The target is an ADP ribosyltransferase domain-containing protein from Actinopolyspora mortivallis: MALRRYVGEDASTINDTLRNGDAFDREYMSREVEHLRNALDNMPTPENPVVYRDLHVAPENLSKLLDRYVPGETVTEPGFTSASKDLPPEMFGDQPGFERVRMIIDEPKNAVDLEKLNPDEREVLWKNDHRFAVDEVTRDSDGNLKIRLTDVGQKGE

The starting binder is a 121-residue nanobody: QVQLQESGGGLVQAGGSLRLSCAASGRTSSILSMGWFRQAPGTEREFVAAIIWSSGNTYYADSVKGRFTISIDKAKNTVYLQMNSLKPEDTAVYYCAAIAESPFGNTRDYWGQGTQVTVSS

Folding the sequences together gives this model.
């Protein structure tokens, strides 16, 4: 199954190319990106009203993240974006060495539901170049960064 | 998709030593860090020690600095906690924990089932 490979073994390579590659790298990968985009068109829409994307960010990279996620603005994600249907259990609330960022994504209407393909992850996935409205950026009482997003639509739509 | 298995807990006299091990299996290439937390009855779980997988940088709670040492064996995907000069207040269930990335970069926290350490006076 080509889709299983794309959302597993190949996923990080595809996203690294989309996020960090130059125009030649992205053109070289463009066939694989198109195939993954088309495969997702056959997947169901999640019914969840909210989904969660957790990041552990090295402290030196936090300012770059916050420059992109500005309340009241829209961010375009060049890569494929995943999130979990489940709120992860509380774990490393204050682990040194990383900044914990939780993205709370409302109304994932344009995501596809990958649960049947990989039921252990309970994952939803947006196509590359998806746009999210940044509703709020706050810190909780433990100092963890929270970013509230709303699913807007694909770039150019 | 990371499973954690702790070992090495037990009963020890105050001033003694124990070495805890935690073996990781599954999608271990995605591990960013591993560490140890502990919880005594009637208390909240507290951080003990952590190690960043790529750099080897280590971090310790103030209560264990100088007595506990965290280390890794990357070939075995195993983290160790060497606990020396143990005190009764070190009595707790010790949990191994890991942070790992999914293929599209969403990070998840994983926990072992815990191992009991009891320090008698």
């Amino acid at each position: 199954m080509a889709l299983r490979r794309y959302v597993g073994e190949d996923a990080s390579t595809i996203n690294d190319t989309l996020r960090n590659g130059d125009a030649f790298d992205r053109e070289y990968m463009s066939r694989e990106v198109e195939h993954l985009r088309n495969a997702l068109d056959n997947m169901p829409t999640p019914e969840n009203p909210v989904v969660y994307r957790d990041l552990h960010v090295a402290p030196e990279n936090l300012s770059k993240l916050l420059d992109r996620y500005v309340p009241g603005e829209t961010v375009t994600e060049p890569g494929f974006t995943s999130a979990s249907k489940d709120l992860p259990p509380e774990m490393f609330g204050d682990q040194p060495g990383f900044e914990r960022v939780r993205m709370i994504i409302d109304e994932p209407k344009n995501a596809v539901d990958l649960e049947k393909l990989n039921p252990d992850e309970r994952e939803v996935l947006w196509k590359n170049d998806h746009r999210f409205a940044v509703d709020e950026v706050t810190r909780d009482s433990d100092g963890n960064l929270k970013i509230r997003l709303t699913d807007v639509g694909q770039k150019g739509e | 998709q990371v499973q954690l298995q702790e070992s090495g807990g037990g009963l020890v006299q105050a001033g003694g030593s124990l070495r805890l091990s935690c073996a990781a299996s599954g999608r271990t290439s995605s591990i960013l860090s591993m560490g140890w937390f502990r919880q005594a009855p009637g208390t909240e779980r507290e951080f003990v020690a952590a190690i960043i997988w790529s750099s080897g940088n280590t971090y310790y709670a103030d209560s264990v600095k100088g007595r506990f040492t965290i280390s890794i064996d990357k070939a075995k995907n195993t983290v160790y906690l060497q606990m020396n000069s143990l005190k009764p207040e070190d009595t707790a269930v010790y949990y191994c924990a890991a942070i790992a990335e999914s293929p599209f970069g969403n990070t998840r926290d994983y926990w072992g089932q815990g191992t009991q350490v009891t320090v008698s006076s």

Residues are numbered sequentially along each chain, not by an antibody scheme. The site spans a helical patch around the target's Val7 and Ala11, a strand running through Arg53, Asp54 and Leu55, and loops carrying His56, Phe92 and Phe98. The nanobody's CDR3 reaches all three regions, while CDR1, CDR2 and part of the framework meet the loops. All structures and binding outcomes here are computational estimates, and none has been measured.

Each step makes one substitution in the baseline, the best design so far.

The affinity prediction for I99E is no real departure from the baseline. In CDR3, Ile99 rests against the target's His56, Phe92 and Gln95. Glutamate keeps only Phe92 of these but adds a salt bridge to the target's Arg100. The new charge pair may roughly pay for the lost packing, and Ile99 stays.

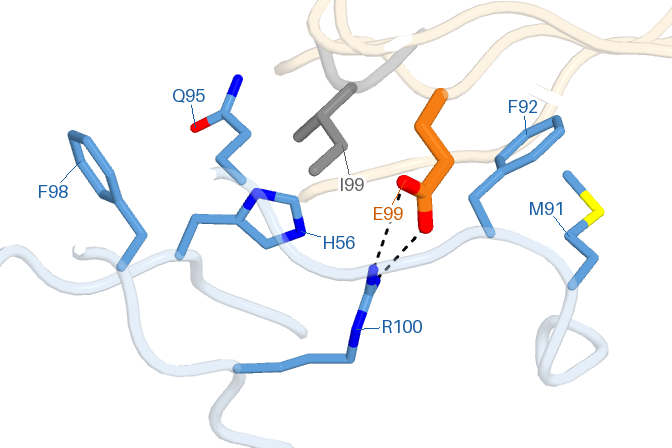
I99E, with the old side chain in gray, the new one in orange, and target residues including His56, Phe92 and Arg100 in blue. These views use one predicted model apiece and draw its polar contacts as dashes; the text counts only contacts that most of the models share.

What happens to predicted binding with R108H is that it stays put. Arg108 in CDR3 only grazes the target's Ser84, Pro88 and Glu121, and histidine finds no lasting partner. There seems to be little to lose here, and the baseline keeps its arginine.

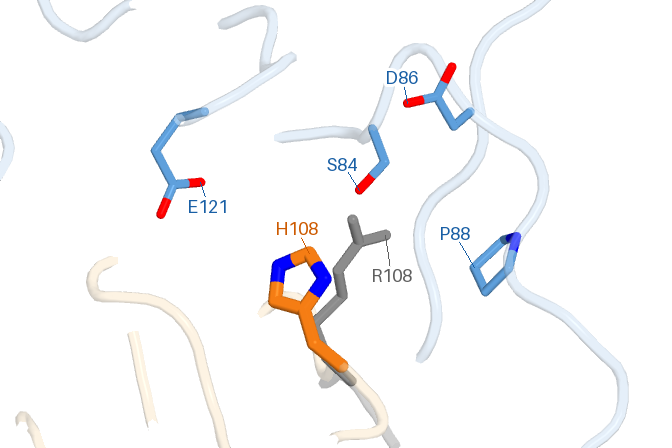
R108H beside the target's Ser84, Pro88 and Glu121.

With N106D, the modelled association seems to hold. Asn106 in CDR3 lies against the target's Arg53 and hydrogen-bonds to the backbone of Asp54. Aspartate gives up that bond, forms a salt bridge with Arg53 and touches the target's Ser82. This looks like an even trade between similarly sized polar groups, and it is not carried forward.

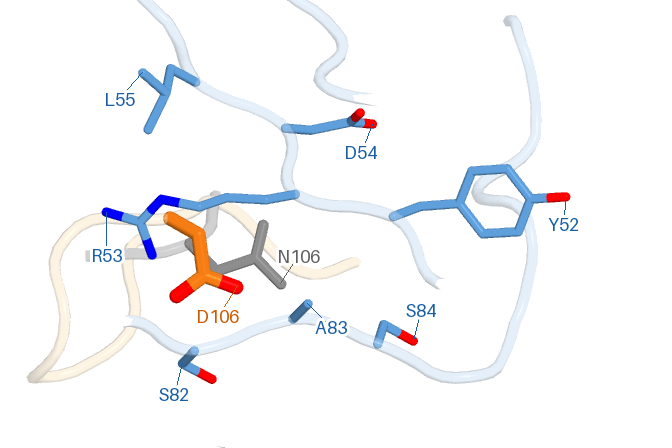
N106D with the target's Arg53, Asp54 and Ser82.

Consider D109S, which is predicted to worsen binding. Asp109, late in CDR3, sits against the target's Met91 and Phe92 and pairs with Arg100. Serine is shorter and uncharged, and it holds none of these contacts, which probably explains the decline.

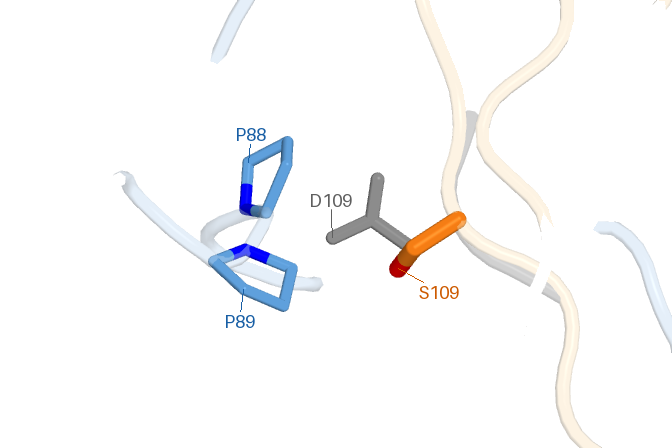
D109S near the target's Pro88 and Pro89, with the old binder laid onto the new pose.

A quick look at T28S: it seems to help predicted binding. Neither threonine nor serine at this CDR1 position keeps in contact with the target. Elsewhere, the binder's Asp109 gains a hydrogen bond to the target's His56, while the binder's Trp111 leaves the target's Met91. These indirect changes do not clearly explain the gain. T28S joins the baseline.

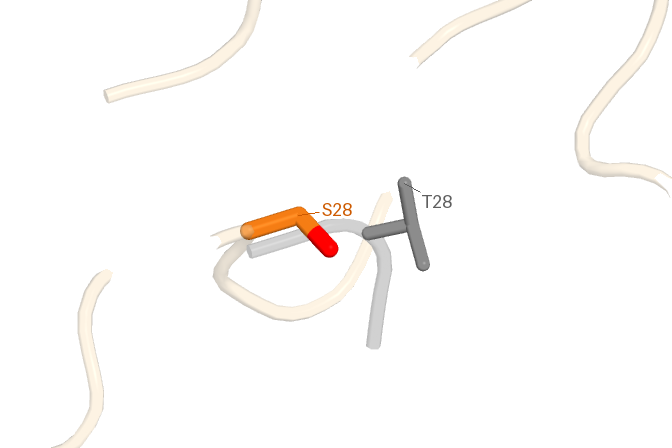
T28S, with the old binder laid onto the new pose and no target residue close enough to draw.

The affinity prediction for P103I is a steep decline from the baseline. Pro103 in CDR3 nestles against the target's Gly8 and shares a backbone hydrogen bond with Ser12. Isoleucine meets Val7 and Ala11 instead, and the binder's neighboring Phe104 trades the target's Asn15 and Phe80 for other partners. Proline restricts the backbone, so it may hold the loop in a shape that suits this helical patch.

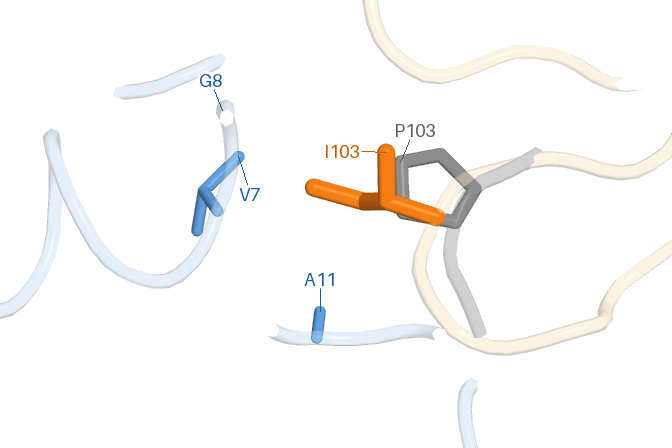
P103I against the target's Val7, Gly8 and Ala11.

What happens to computed binding with F104Y is that it goes down. Phe104 in CDR3 occupies a largely hydrophobic pocket lined by the target's Val7, Ala11, Asn15, Phe80, Ser82 and Leu125. Tyrosine keeps most of this packing and adds a hydrogen bond to the Val7 backbone, but loses Asn15. The bond may not repay the cost of fitting a hydroxyl into the pocket and stripping away its water.

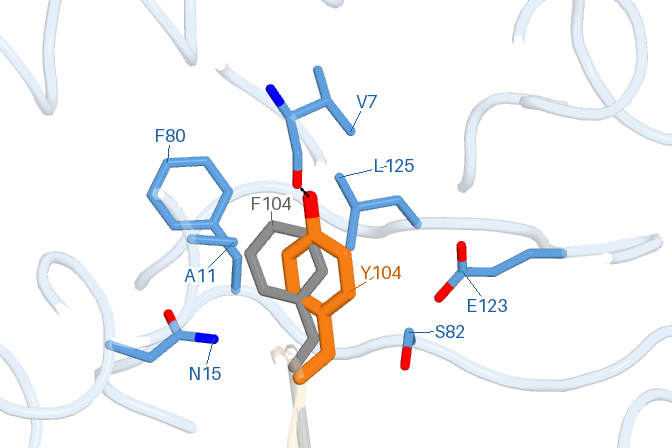
F104Y among the target's Val7, Ala11, Asn15, Phe80 and Leu125.

With I52W, the modelled association seems to improve. Ile52 in CDR2 touches only the target's Phe98, whereas tryptophan spreads across His56, Val57, Ala58 and Gly97. CDR1 changes partners too: Leu32 moves from the target's Phe98 to His56, and Ser33 swaps its hydrogen bond to the target's Gln95 for bonds to His56 and the Gly97 backbone. The broad ring plausibly helps by bridging two target loops. I52W joins T28S in the baseline.

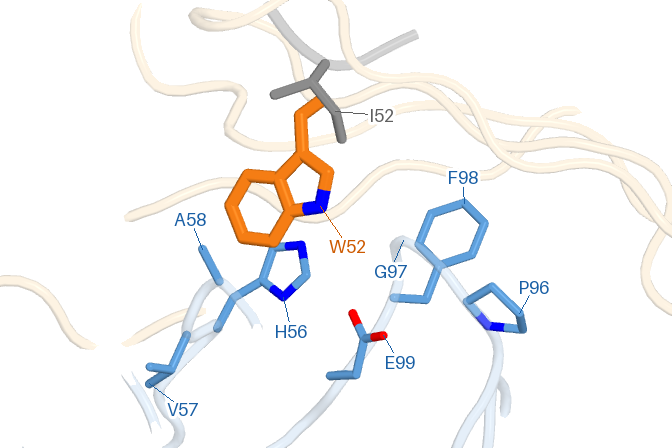
I52W with the target's His56, Val57, Ala58, Gly97 and Phe98.

Consider S33I, which is expected to weaken binding sharply. Isoleucine replaces this CDR1 serine's hydrogen bonds to the target's His56 and Gly97 with packing against His56, Phe92 and Phe98. The binder's Leu32 and Phe37 lose contacts as well. The spot seems to suit a small polar group despite its aromatic neighbors.

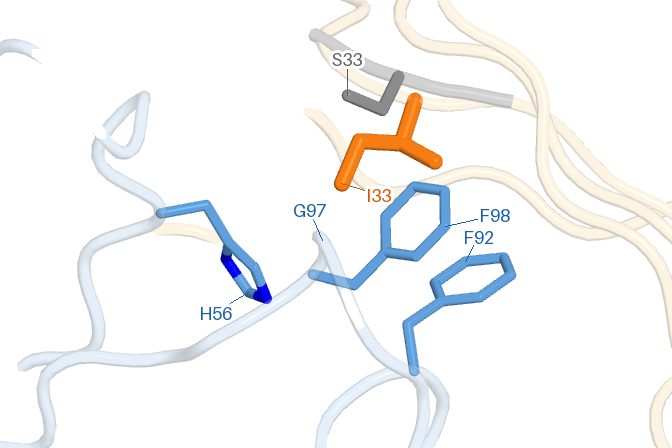
S33I with the target's His56, Phe92, Gly97 and Phe98.

A quick look at P103I, now on the baseline carrying Trp52: it seems to hurt predicted binding badly. Once more, contact with the target's Gly8 gives way to Val7 and Ala11. The binder's proline has no steady bond to the target's Ser12 in this baseline, so loop shape or the close fit at Gly8 is the likelier explanation.

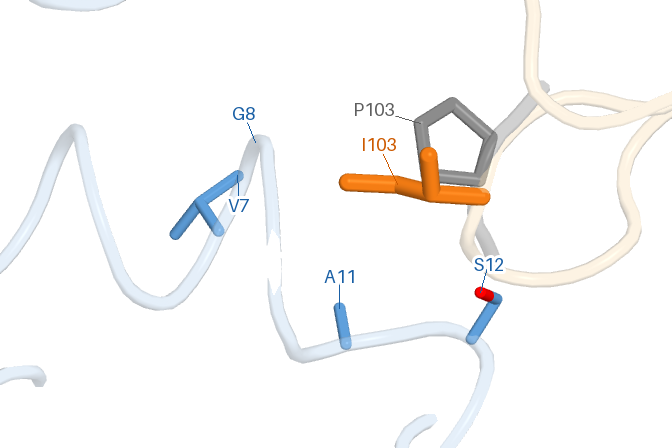
P103I beside the target's Val7, Gly8, Ala11 and Ser12.

The affinity prediction for T107V is a large drop from the baseline. Thr107 in CDR3 pairs backbone to backbone with the target's Asp54 and makes a further hydrogen bond to that residue's backbone. Valine, similar in shape but with a methyl in place of the hydroxyl, keeps the pairing and the packing on Asp54 and Leu55 but loses the extra bond. The binder's Ser33 also loses its hydrogen bonds. The hydroxyl probably helps fix CDR3 along the strand.

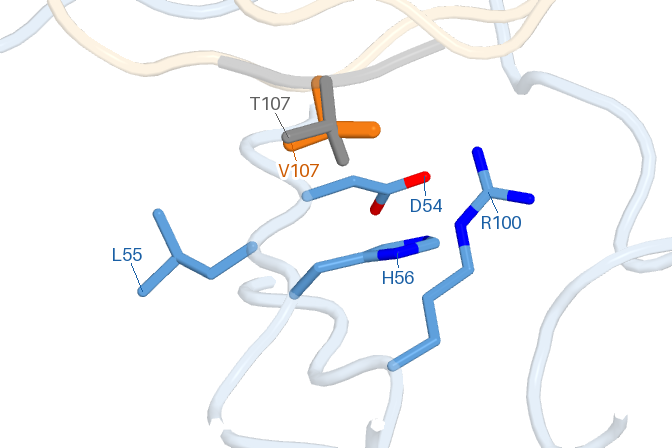
T107V alongside the target's Asp54, Leu55 and His56.

What happens to predicted binding with P103D is that it falls a long way. Aspartate gives up the CDR3 proline's seat on the target's Gly8 and merely brushes Ala11 and Ser12. Both a hydrophobic and a charged replacement fare poorly, which suggests that proline's own geometry matters.

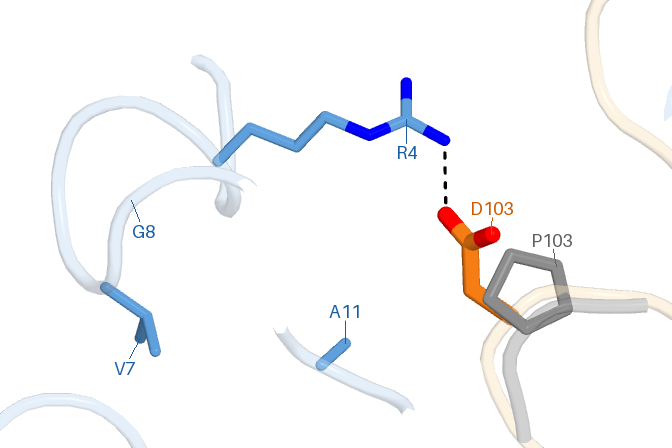
P103D near the target's Arg4, Val7, Gly8 and Ala11.

With D109T, the modelled association seems to deteriorate markedly. Threonine keeps this CDR3 position against the target's Phe92 but cannot form the salt bridge to Arg100. Serine lacked that bridge too, so the missing negative charge is the likely common cause.

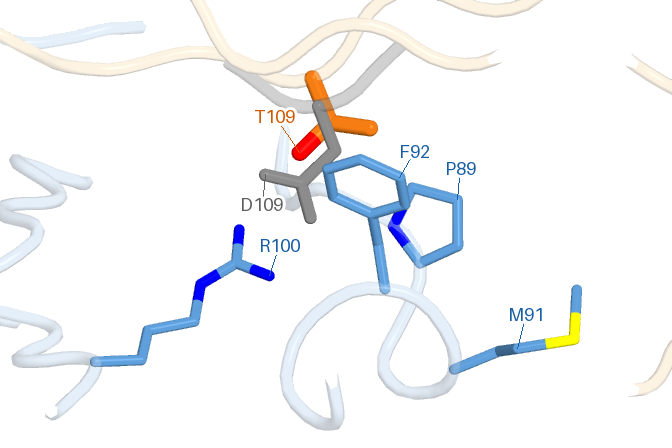
D109T with the target's Met91, Phe92 and Arg100.

Consider S54R, which is predicted to make binding much worse. Neither side chain at this CDR2 position has a stable target contact. Even so, the binder shifts its pose, its Ser33 loses the bonds to the target's His56 and Gly97, and its Phe37 leaves the target's Gln95. The local contacts do not explain the shift.

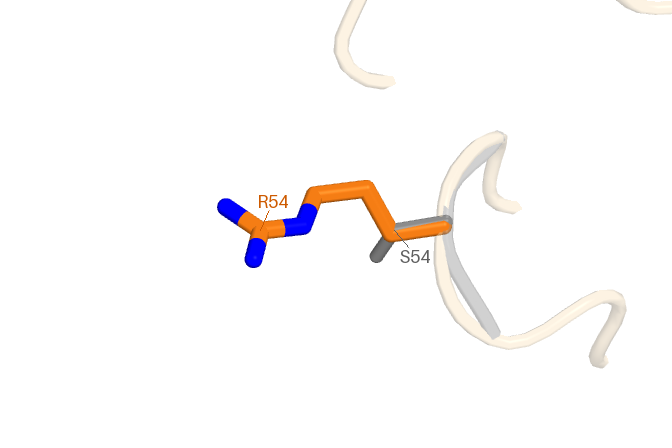
S54R, with the old binder laid onto the new pose and no target residue near enough to show.

A quick look at N106W: it seems to cost a great deal of predicted binding. Tryptophan stays against the target's Arg53 and finds hydrogen bonds to Ser82 and Glu123, but drops the one to the Asp54 backbone. The binder's Leu32 and Ser33 also lose their hold on the target's His56. Aspartate gave up the same Asp54 bond without a penalty, so bulk may be the problem in this part of CDR3.

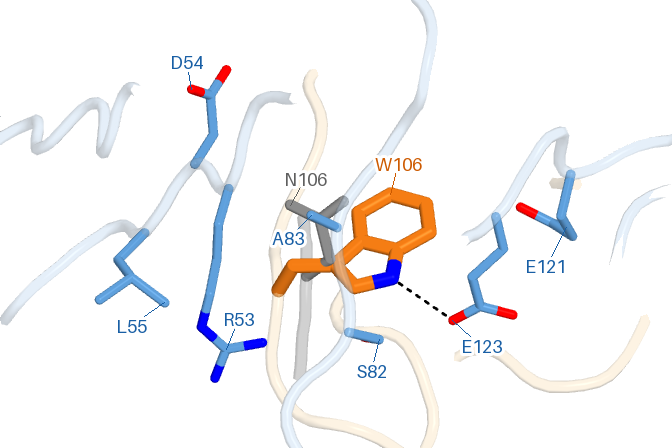
N106W with the target's Arg53, Asp54, Ser82 and Glu123.

The affinity prediction for L32I is a decline from the baseline. Both isomers at this CDR1 position lean on the target's His56, so the contacts offer no explanation. Isoleucine branches closer to the backbone, which might suit the loop less well.

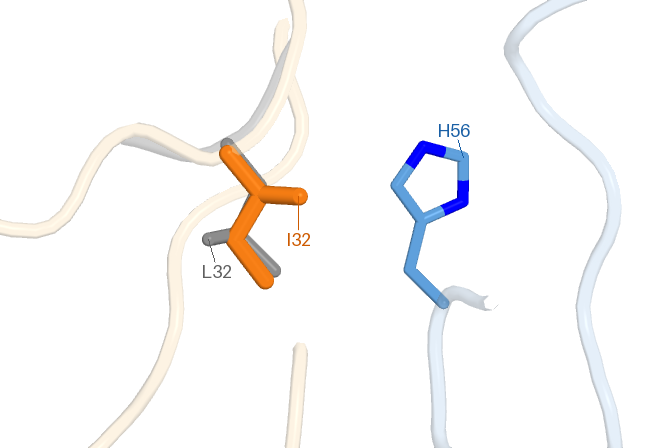
L32I next to the target's His56.

What happens to computed binding with A97W is that it drops sharply. Ala97, at the base of CDR3, tucks against the target's Phe92 and Phe98. Tryptophan loses both and only skims Gln95, while the binder's Phe37 also parts from Phe98. A small side chain here probably leaves room for the target's rings.

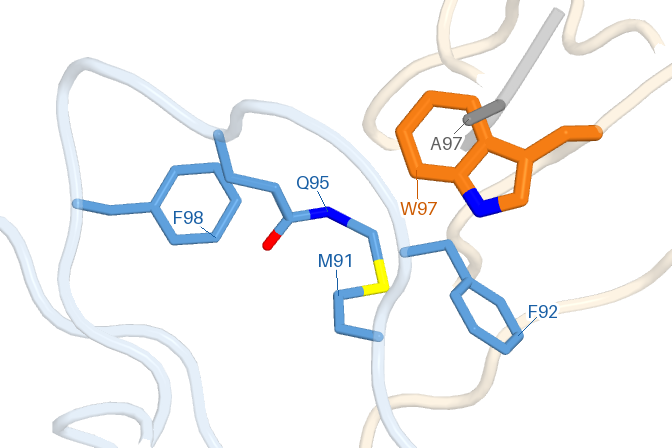
A97W with the target's Phe92, Gln95 and Phe98.

With I99N, the modelled association seems to weaken greatly. Ile99 in CDR3 now contacts the target's His56, Phe92 and Phe98. Asparagine keeps Phe92 and hydrogen-bonds to His56, but loses Phe98, and the pose shifts. Glutamate was tolerated here, perhaps because it gained a salt bridge, or because Ile99 in that earlier baseline had no Phe98 contact to lose.

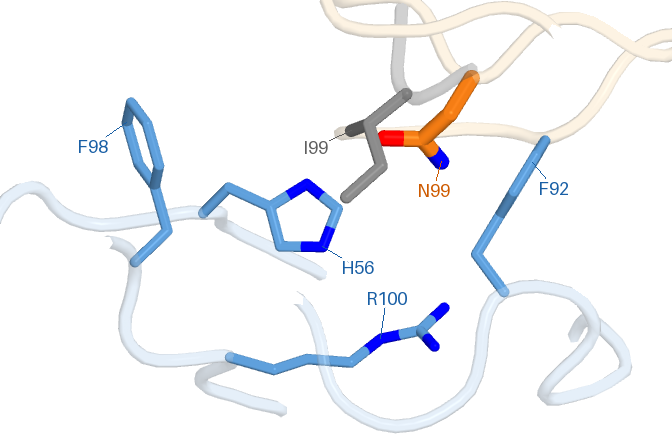
I99N among the target's His56, Phe92, Phe98 and Arg100.

The best design carries T28S and I52W: QVQLQESGGGLVQAGGSLRLSCAASGRSSSILSMGWFRQAPGTEREFVAAIWWSSGNTYYADSVKGRFTISIDKAKNTVYLQMNSLKPEDTAVYYCAAIAESPFGNTRDYWGQGTQVTVSS

It is predicted to bind far better than the starting nanobody, with moderate confidence in the modelled interface.

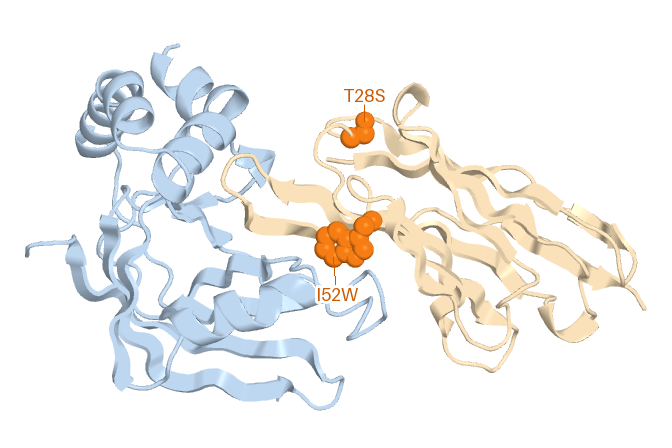
The whole final complex, with the target in pale blue, the binder in pale orange and the side chains that differ from the start as orange spheres.

Against this target, the predictions favor a CDR3 with Pro103 on the helical patch, Phe104 in the hydrophobic pocket, Thr107 offering a hydroxyl to the target's Asp54 backbone, and Asp109 pairing with the target's Arg100. Binder position 106 suits a compact polar residue, asparagine or aspartate, while position 108 accepts histidine as well as arginine.

At the target loops bearing His56, Phe92 and Phe98, they favor a broad aromatic ring at binder position 52, leucine at 32, a small hydrogen-bonding residue at 33, a small side chain at 97 and isoleucine at 99. Away from direct contact, serine is preferred at 28 and 54, for unclear reasons. The changes to avoid are extra bulk at 33, 97 or 106, a hydroxyl on Phe104, and any loss of the proline at 103, the hydroxyl at 107 or the charge at 109.